Q: The target is the cytochrome c-550-like protein from Synechococcus sp.

Target sequence: RIDPYVSHYLRTTEPIELPWDAEGHMLTFTPEQLTDGKNRFQSACLNCHVGGSTLPAPNISLSLKDLRGATPPRDTIQALVEYQRDPRSYDGTEVSYGCRPVPPSWMDDEALRNLAAFILRAAQVAPGWGSNAIGGG

Starting minibinder sequence: SLEREIMQLEMELRALAFEVEERKDEDREAAEEFKKLFREYTEVVKSGAPDEEILEAVRRALDKARDVLSR

Here is the predicted structure of the unmutated complex.
Amino acid sequence: RIDPYVSHYLRTTEPIELPWDAEGHMLTFTPEQLTDGKNRFQSACLNCHVGGSTLPAPNISLSLKDLRGATPPRDTIQALVEYQRDPRSYDGTEVSYGCRPVPPSWMDDEALRNLAAFILRAAQVAPGWGSNAIGGG
Amino acid sequence: SLEREIMQLEMELRALAFEVEERKDEDREAAEEFKKLFREYTEVVKSGAPDEEILEAVRRALDKARDVLSR
């Protein structure tokens, strides 16, 4: 089943391609895979990342700009999967205090790729993603 | 349940970790000792260890954070 958010706000009713890495390799994700990713995002990430924002440190969101500004950049499926397995600070120098690692026993590689795909697609196309800004935007 | 206890303690650990980092200039050696235990906890989680081992690791890191913050 396809979640209405995926079909409507992520504009995904057919398979899409998302970057696997920074070297041009792509992965294909179905609307069903994005729906799985959304469900996992709601259970695992939403406590801190409402609308793609970040709490308690709202300066660094899940917007495409902020994903790209990380060290290493996090705007690919591979980079997001690696981050979720071993979360690092935005500059890459420290362990993240705010994000719990996601081991394979919690989400296998396929599940984690679906989660990463949801995040990246939302960062690319979802209205207002990464902003908790109020005032009509 | 053990899972709920771990989640509750992890939330407390993260809150205290930010406080330790915020106050690290007051005692940099103590803050670094906490950071080592926090890294150990993250390695236990990353390894997919049983919940009992995660609980022990989170408690060790929490105890250290509380010690550091008490001066």

A: All structures and binding effects here are computed predictions, so experiments might show something different.

Q: Would you expect F18L, in the binder's first helix, to destabilise the complex?

A: No, its stability likely stays about the same. Phe18 rests against the target's Tyr97 and Gly98, whereas the smaller leucine meets target Ala57, and binder Phe38 picks up a contact with target Ser96. The new contacts may offset the lost ones. The starting design remains the running best.

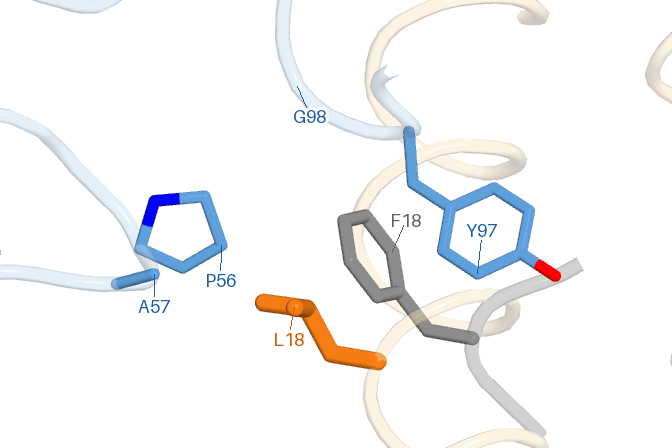
F18L is shown with the old side chain in gray, the new one in orange, and target Pro56, Ala57, Tyr97 and Gly98 in blue. In every panel, a dashed line is a polar contact in that particular model; the text follows the consensus of the predictions, so the two can differ.

Q: Claim: the R14Y variant, also changed in helix 1, binds better than the running best. Agree or disagree?

A: Disagree; it is predicted to bind worse. Arg14 lies against target Tyr97 and Gly98, and with tyrosine there the binder cannot be placed reliably. A rigid ring may suit this target loop less well than a flexible, charged side chain. Arg14 stays.

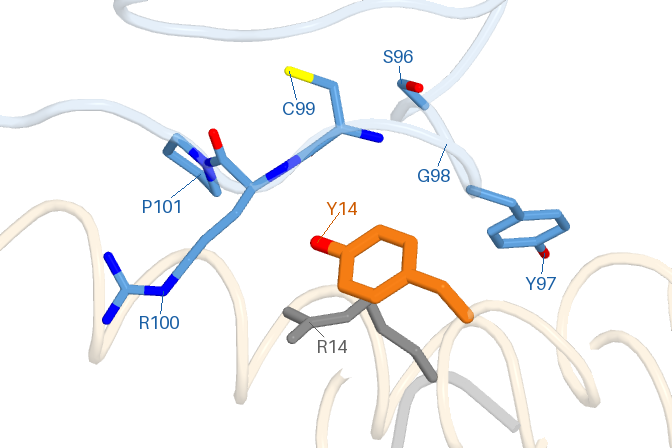
R14Y is shown with the target stretch from Ser96 to Pro101.

Q: What would you expect R23K/K64I to do to the strength of binding, if anything?

A: Probably next to nothing. These positions, in helices 1 and 3, have no lasting contact with the target before or after. Elsewhere, binder Lys35 settles against target Glu94 and binder Arg39 forms a salt bridge to it, while binder Phe18 loses target Gly98. The pair is not carried forward.

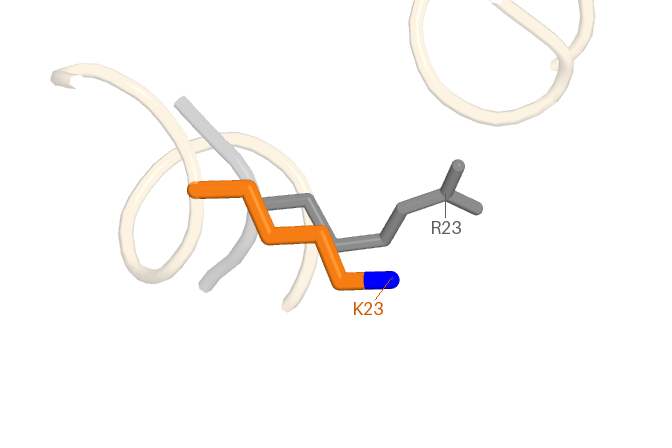
R23K is shown, with no target residue near enough to draw.

Q: Comment on whether G48Q, in the loop after helix 2, favours or disfavours binding.

A: It is predicted to do neither. Gly48 only grazes target Pro103 and Ser105. Glutamine lies along target Pro103, Pro104 and Ser105, hydrogen bonding to the serine's backbone and side chain, and binder Phe18, Thr42 and Val45 gain contacts with target prolines. The added contacts do not explain the unchanged result, though exposed hydrogen bonds often just replace bonds to water. Gly48 stays.

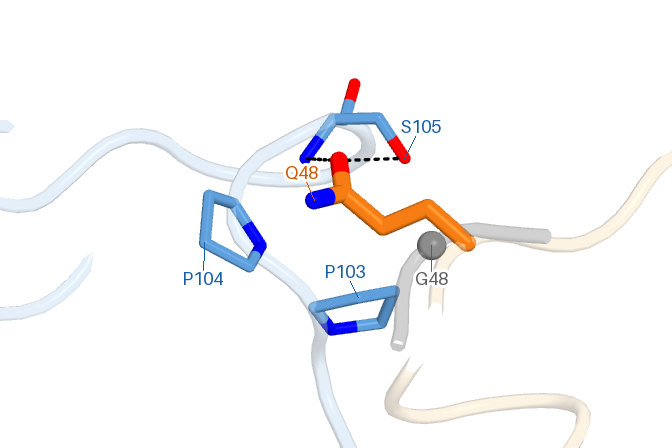
G48Q is shown with target Pro103, Pro104 and Ser105.

Q: Assess whether the E21Y/Y41W variant is likely to gain or lose affinity.

A: It is likely to lose a great deal. Glu21, in helix 1, touches target Tyr97, and Tyr41, in helix 2, just brushes target Arg100. With both enlarged, no dependable binding arrangement emerges. Crowding is a possible cause, but neither mutation can be blamed individually, and both are dropped.

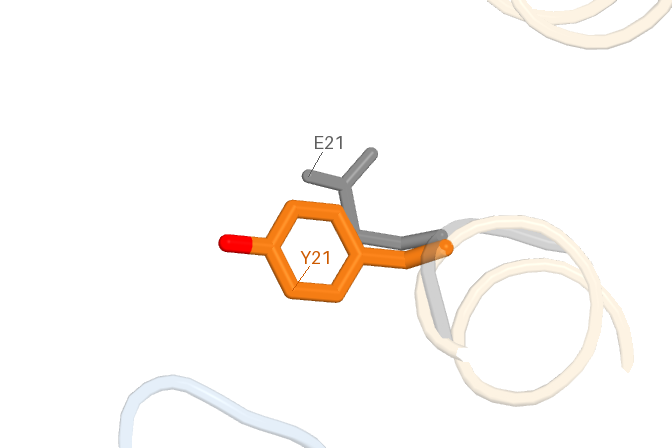
E21Y is shown with the old binder overlaid on the new pose and no target residue near enough to draw.

Q: Would you expect E21D/V45A to destabilise the complex?

A: Yes, the complex is likely destabilised. Glu21 contacts target Tyr97, while Val45, in helix 2, sits against target Arg100 and Pro101. Both replacements are shorter and may fail to reach those partners, although the variant's placement is too uncertain to tell. The running best is unchanged.

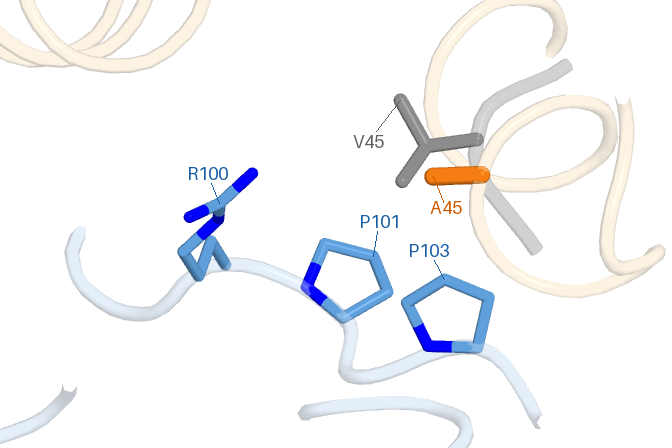
V45A is shown with target Arg100, Pro101 and Pro103.

Q: Claim: A17I/E21W makes a better binder than the running best. Agree or disagree?

A: Disagree; its predicted binding is far worse. Ala17 and Glu21, a turn apart on helix 1, both meet target Tyr97. The variant has no trustworthy docked position, perhaps because the bulkier pair leaves too little room for that ring. Neither mutation is kept.

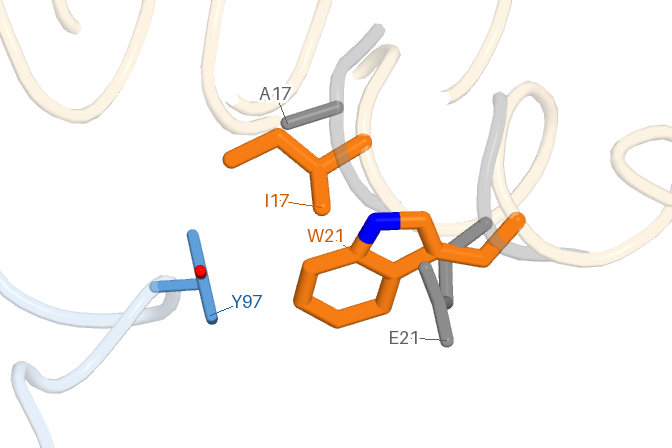
A17I/E21W is shown with target Tyr97, the old binder overlaid on the new pose.

Q: What, if anything, should R23K/T42H do to binding strength?

A: Probably strengthen it greatly. In helix 2, Thr42 contacts only target Val95. Histidine keeps that contact, reaches target Pro87 and Pro101, and hydrogen bonds to target Asp86. Binder Arg39 gains a salt bridge to target Glu94, binder Phe34 loses target Tyr97, and position 23 still has no lasting contact.

A ring with polar nitrogens plausibly suits this patch of prolines beside an acid. Since R23K and the Arg39 bridge also appear in an earlier, neutral step, His42 is the likelier cause, though it is not tested alone. The double mutant becomes the running best.

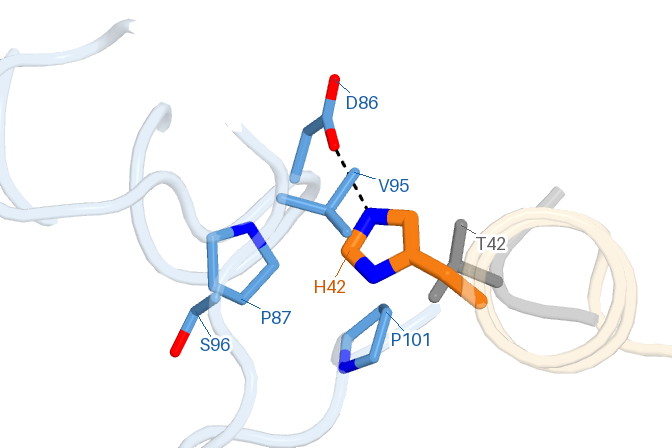
T42H is shown with target Asp86, Pro87, Val95, Ser96 and Pro101.

Q: Comment on whether adding A15R/S47R favours or disfavours binding.

A: It favours binding, according to the prediction. Neither position, in helices 1 and 2 respectively, holds a target contact before or after. Binder Arg14 gains a hydrogen bond to the backbone of target Gly98, but also comes near the like charge of target Arg100. Any benefit seems indirect and cannot be assigned to either arginine. Both join the running best.

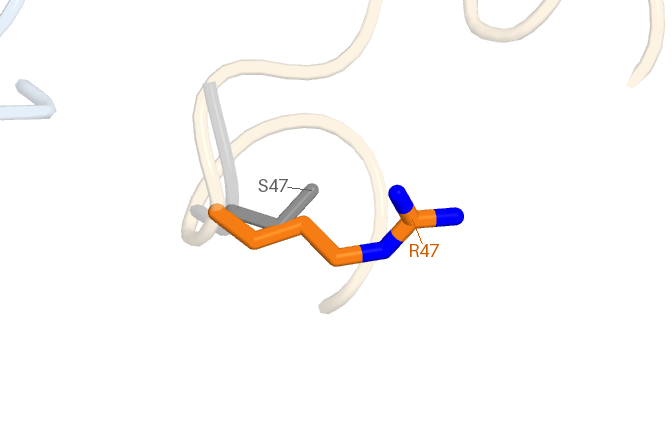
S47R is shown, with no target residue close enough to appear.

Q: Assess whether I6V, early in helix 1, is likely to gain or lose affinity.

A: It is likely to gain slightly. Neither isoleucine nor the smaller valine consistently touches the target, and binder Arg14 loses its hydrogen bond to target Gly98, so the contacts do not explain the gain. Val6 is carried forward.

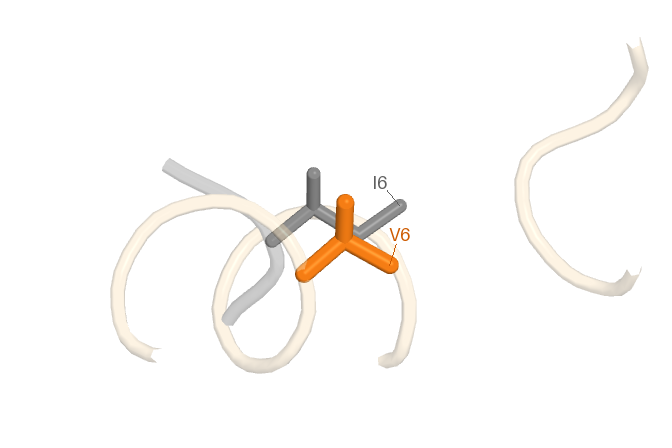
I6V is shown, with no target residue within drawing range.

Q: Would you expect K35E/I54E to destabilise the complex?

A: Yes, it is likely destabilised. In the running best, Lys35 in helix 2 only skims target Glu94 and Tyr97, and Ile54 in helix 3 hardly reaches target Arg100. Glu35 hydrogen bonds to Tyr97 but puts a negative charge beside Glu94. Glu54 forms a salt bridge to Arg100, which also gains a hydrogen bond with binder Tyr41. Charge repulsion, or the loss of a hydrophobic residue that may support the binder's fold, could outweigh these new bonds. The pair is dropped.

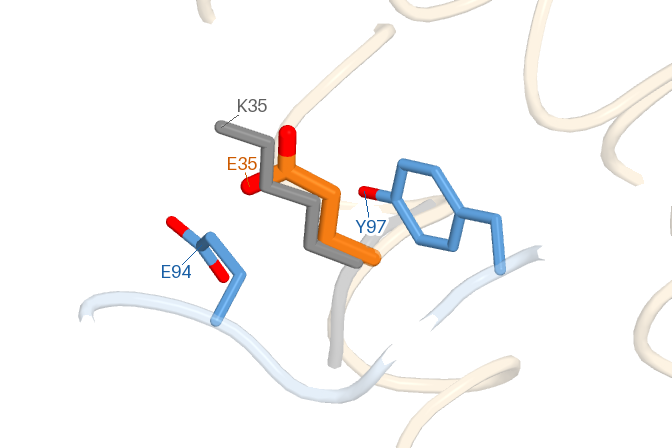
K35E is shown with target Glu94 and Tyr97.

Q: Claim: the V45Q variant binds better than the running best. Agree or disagree?

A: Disagree; it is expected to bind worse. Glutamine touches target Arg100 and Pro101 as valine does, but binder Glu10 no longer nestles against that arginine. Together with the earlier pair containing V45A, this suggests that the site prefers a compact nonpolar side chain larger than alanine. Val45 stays.

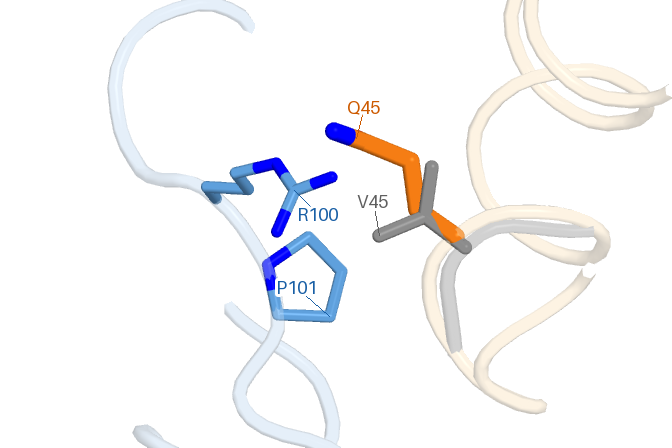
V45Q is shown with target Arg100 and Pro101.

Q: What would you expect E10W, in helix 1, to do to binding strength?

A: Probably weaken it severely. Glu10 lies against target Arg100 and forms a salt bridge with it. Tryptophan touches target Gly98, Cys99 and Arg100 but cannot pair with the charge. Binder Glu3 and Val6 gain target Trp106, and binder Met7 gains Arg100, while binder Arg14, Val45 and Lys46 lose target Tyr97, Arg100 and Pro101 respectively. The new contacts apparently cannot replace the salt bridge and the fit around it. Glu10 stays.

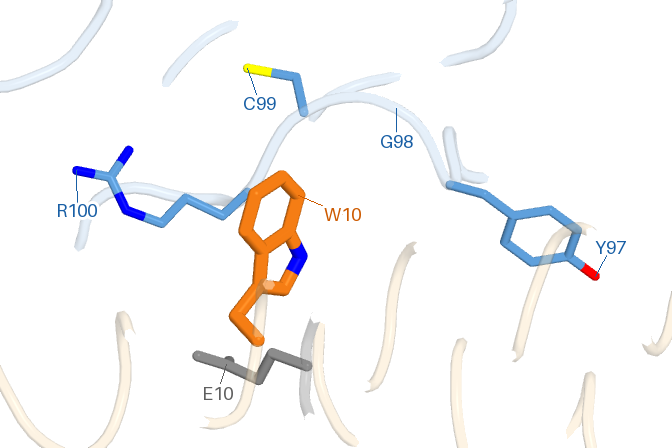
E10W is shown with target Tyr97, Gly98, Cys99 and Arg100.

Q: Comment on whether D51S, in helix 3, favours or disfavours binding.

A: It slightly favours binding, as modelled. The mutation removes a negative charge, but neither aspartate nor serine engages the target in a sustained way, so the contacts offer no explanation. Ser51 is kept.

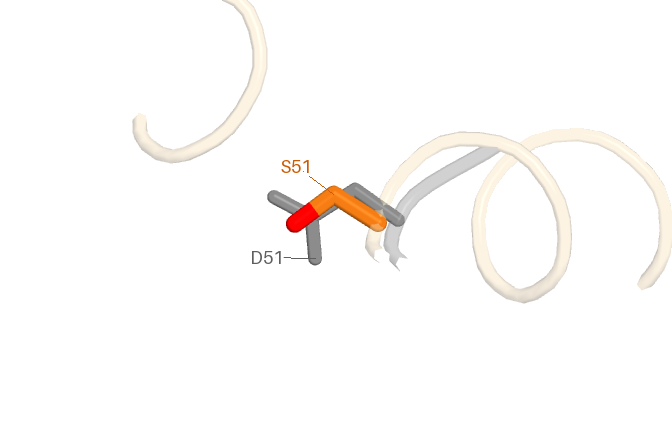
D51S is shown, with no target residue near enough to include.

Q: Which design is best overall?

A: The one carrying I6V/A15R/R23K/T42H/S47R/D51S. It is predicted to bind far better than the starting design, and its interface is modelled with confidence.

Final sequence: SLEREVMQLEMELRRLAFEVEEKKDEDREAAEEFKKLFREYHEVVKRGAPSEEILEAVRRALDKARDVLSR

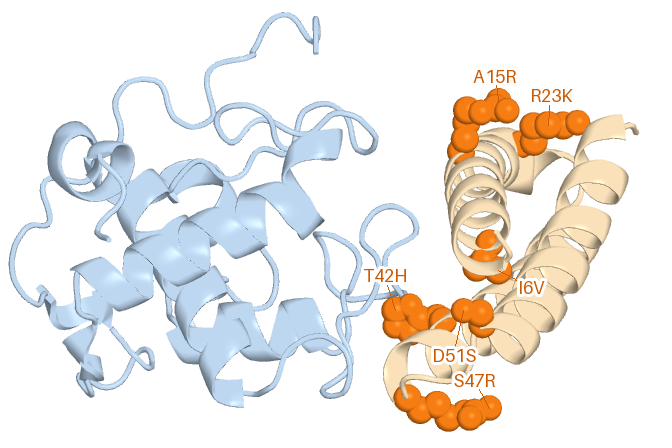
The whole final complex is shown with the target in pale blue, the binder in pale orange, and side chains that differ from the start as orange spheres.

Q: What does this target want from a binder?

A: The predictions favour two helices holding the target loop from Glu94 to Pro101, along with nearby Asp86 and Pro87. On binder helix 1, they favour an acid at position 10 to pair with target Arg100, and a long, flexible Arg14 along target Tyr97 and Gly98. Small Ala17 and medium-sized Glu21 also meet Tyr97, while position 18 accepts phenylalanine or leucine.

On binder helix 2, the favoured arrangement has a polar ring, His42, bonded to target Asp86 among the prolines, and a compact nonpolar Val45 against target Arg100 and Pro101. Binder Phe38 covers target Val95 and Tyr97, and binder Arg39 and Lys46 supply positive partners for target Glu94 and Asp86.

The predictions disfavour tryptophan at binder position 10, tyrosine at 14 and glutamine at 45. On the weaker evidence of paired mutations, they also discourage added bulk at 17, 21 and 41, shortening at 21 and 45, and acids at 35 and 54. Extra contacts alone do not ensure better predicted binding, and some gains come with mutations that make no lasting contact at all.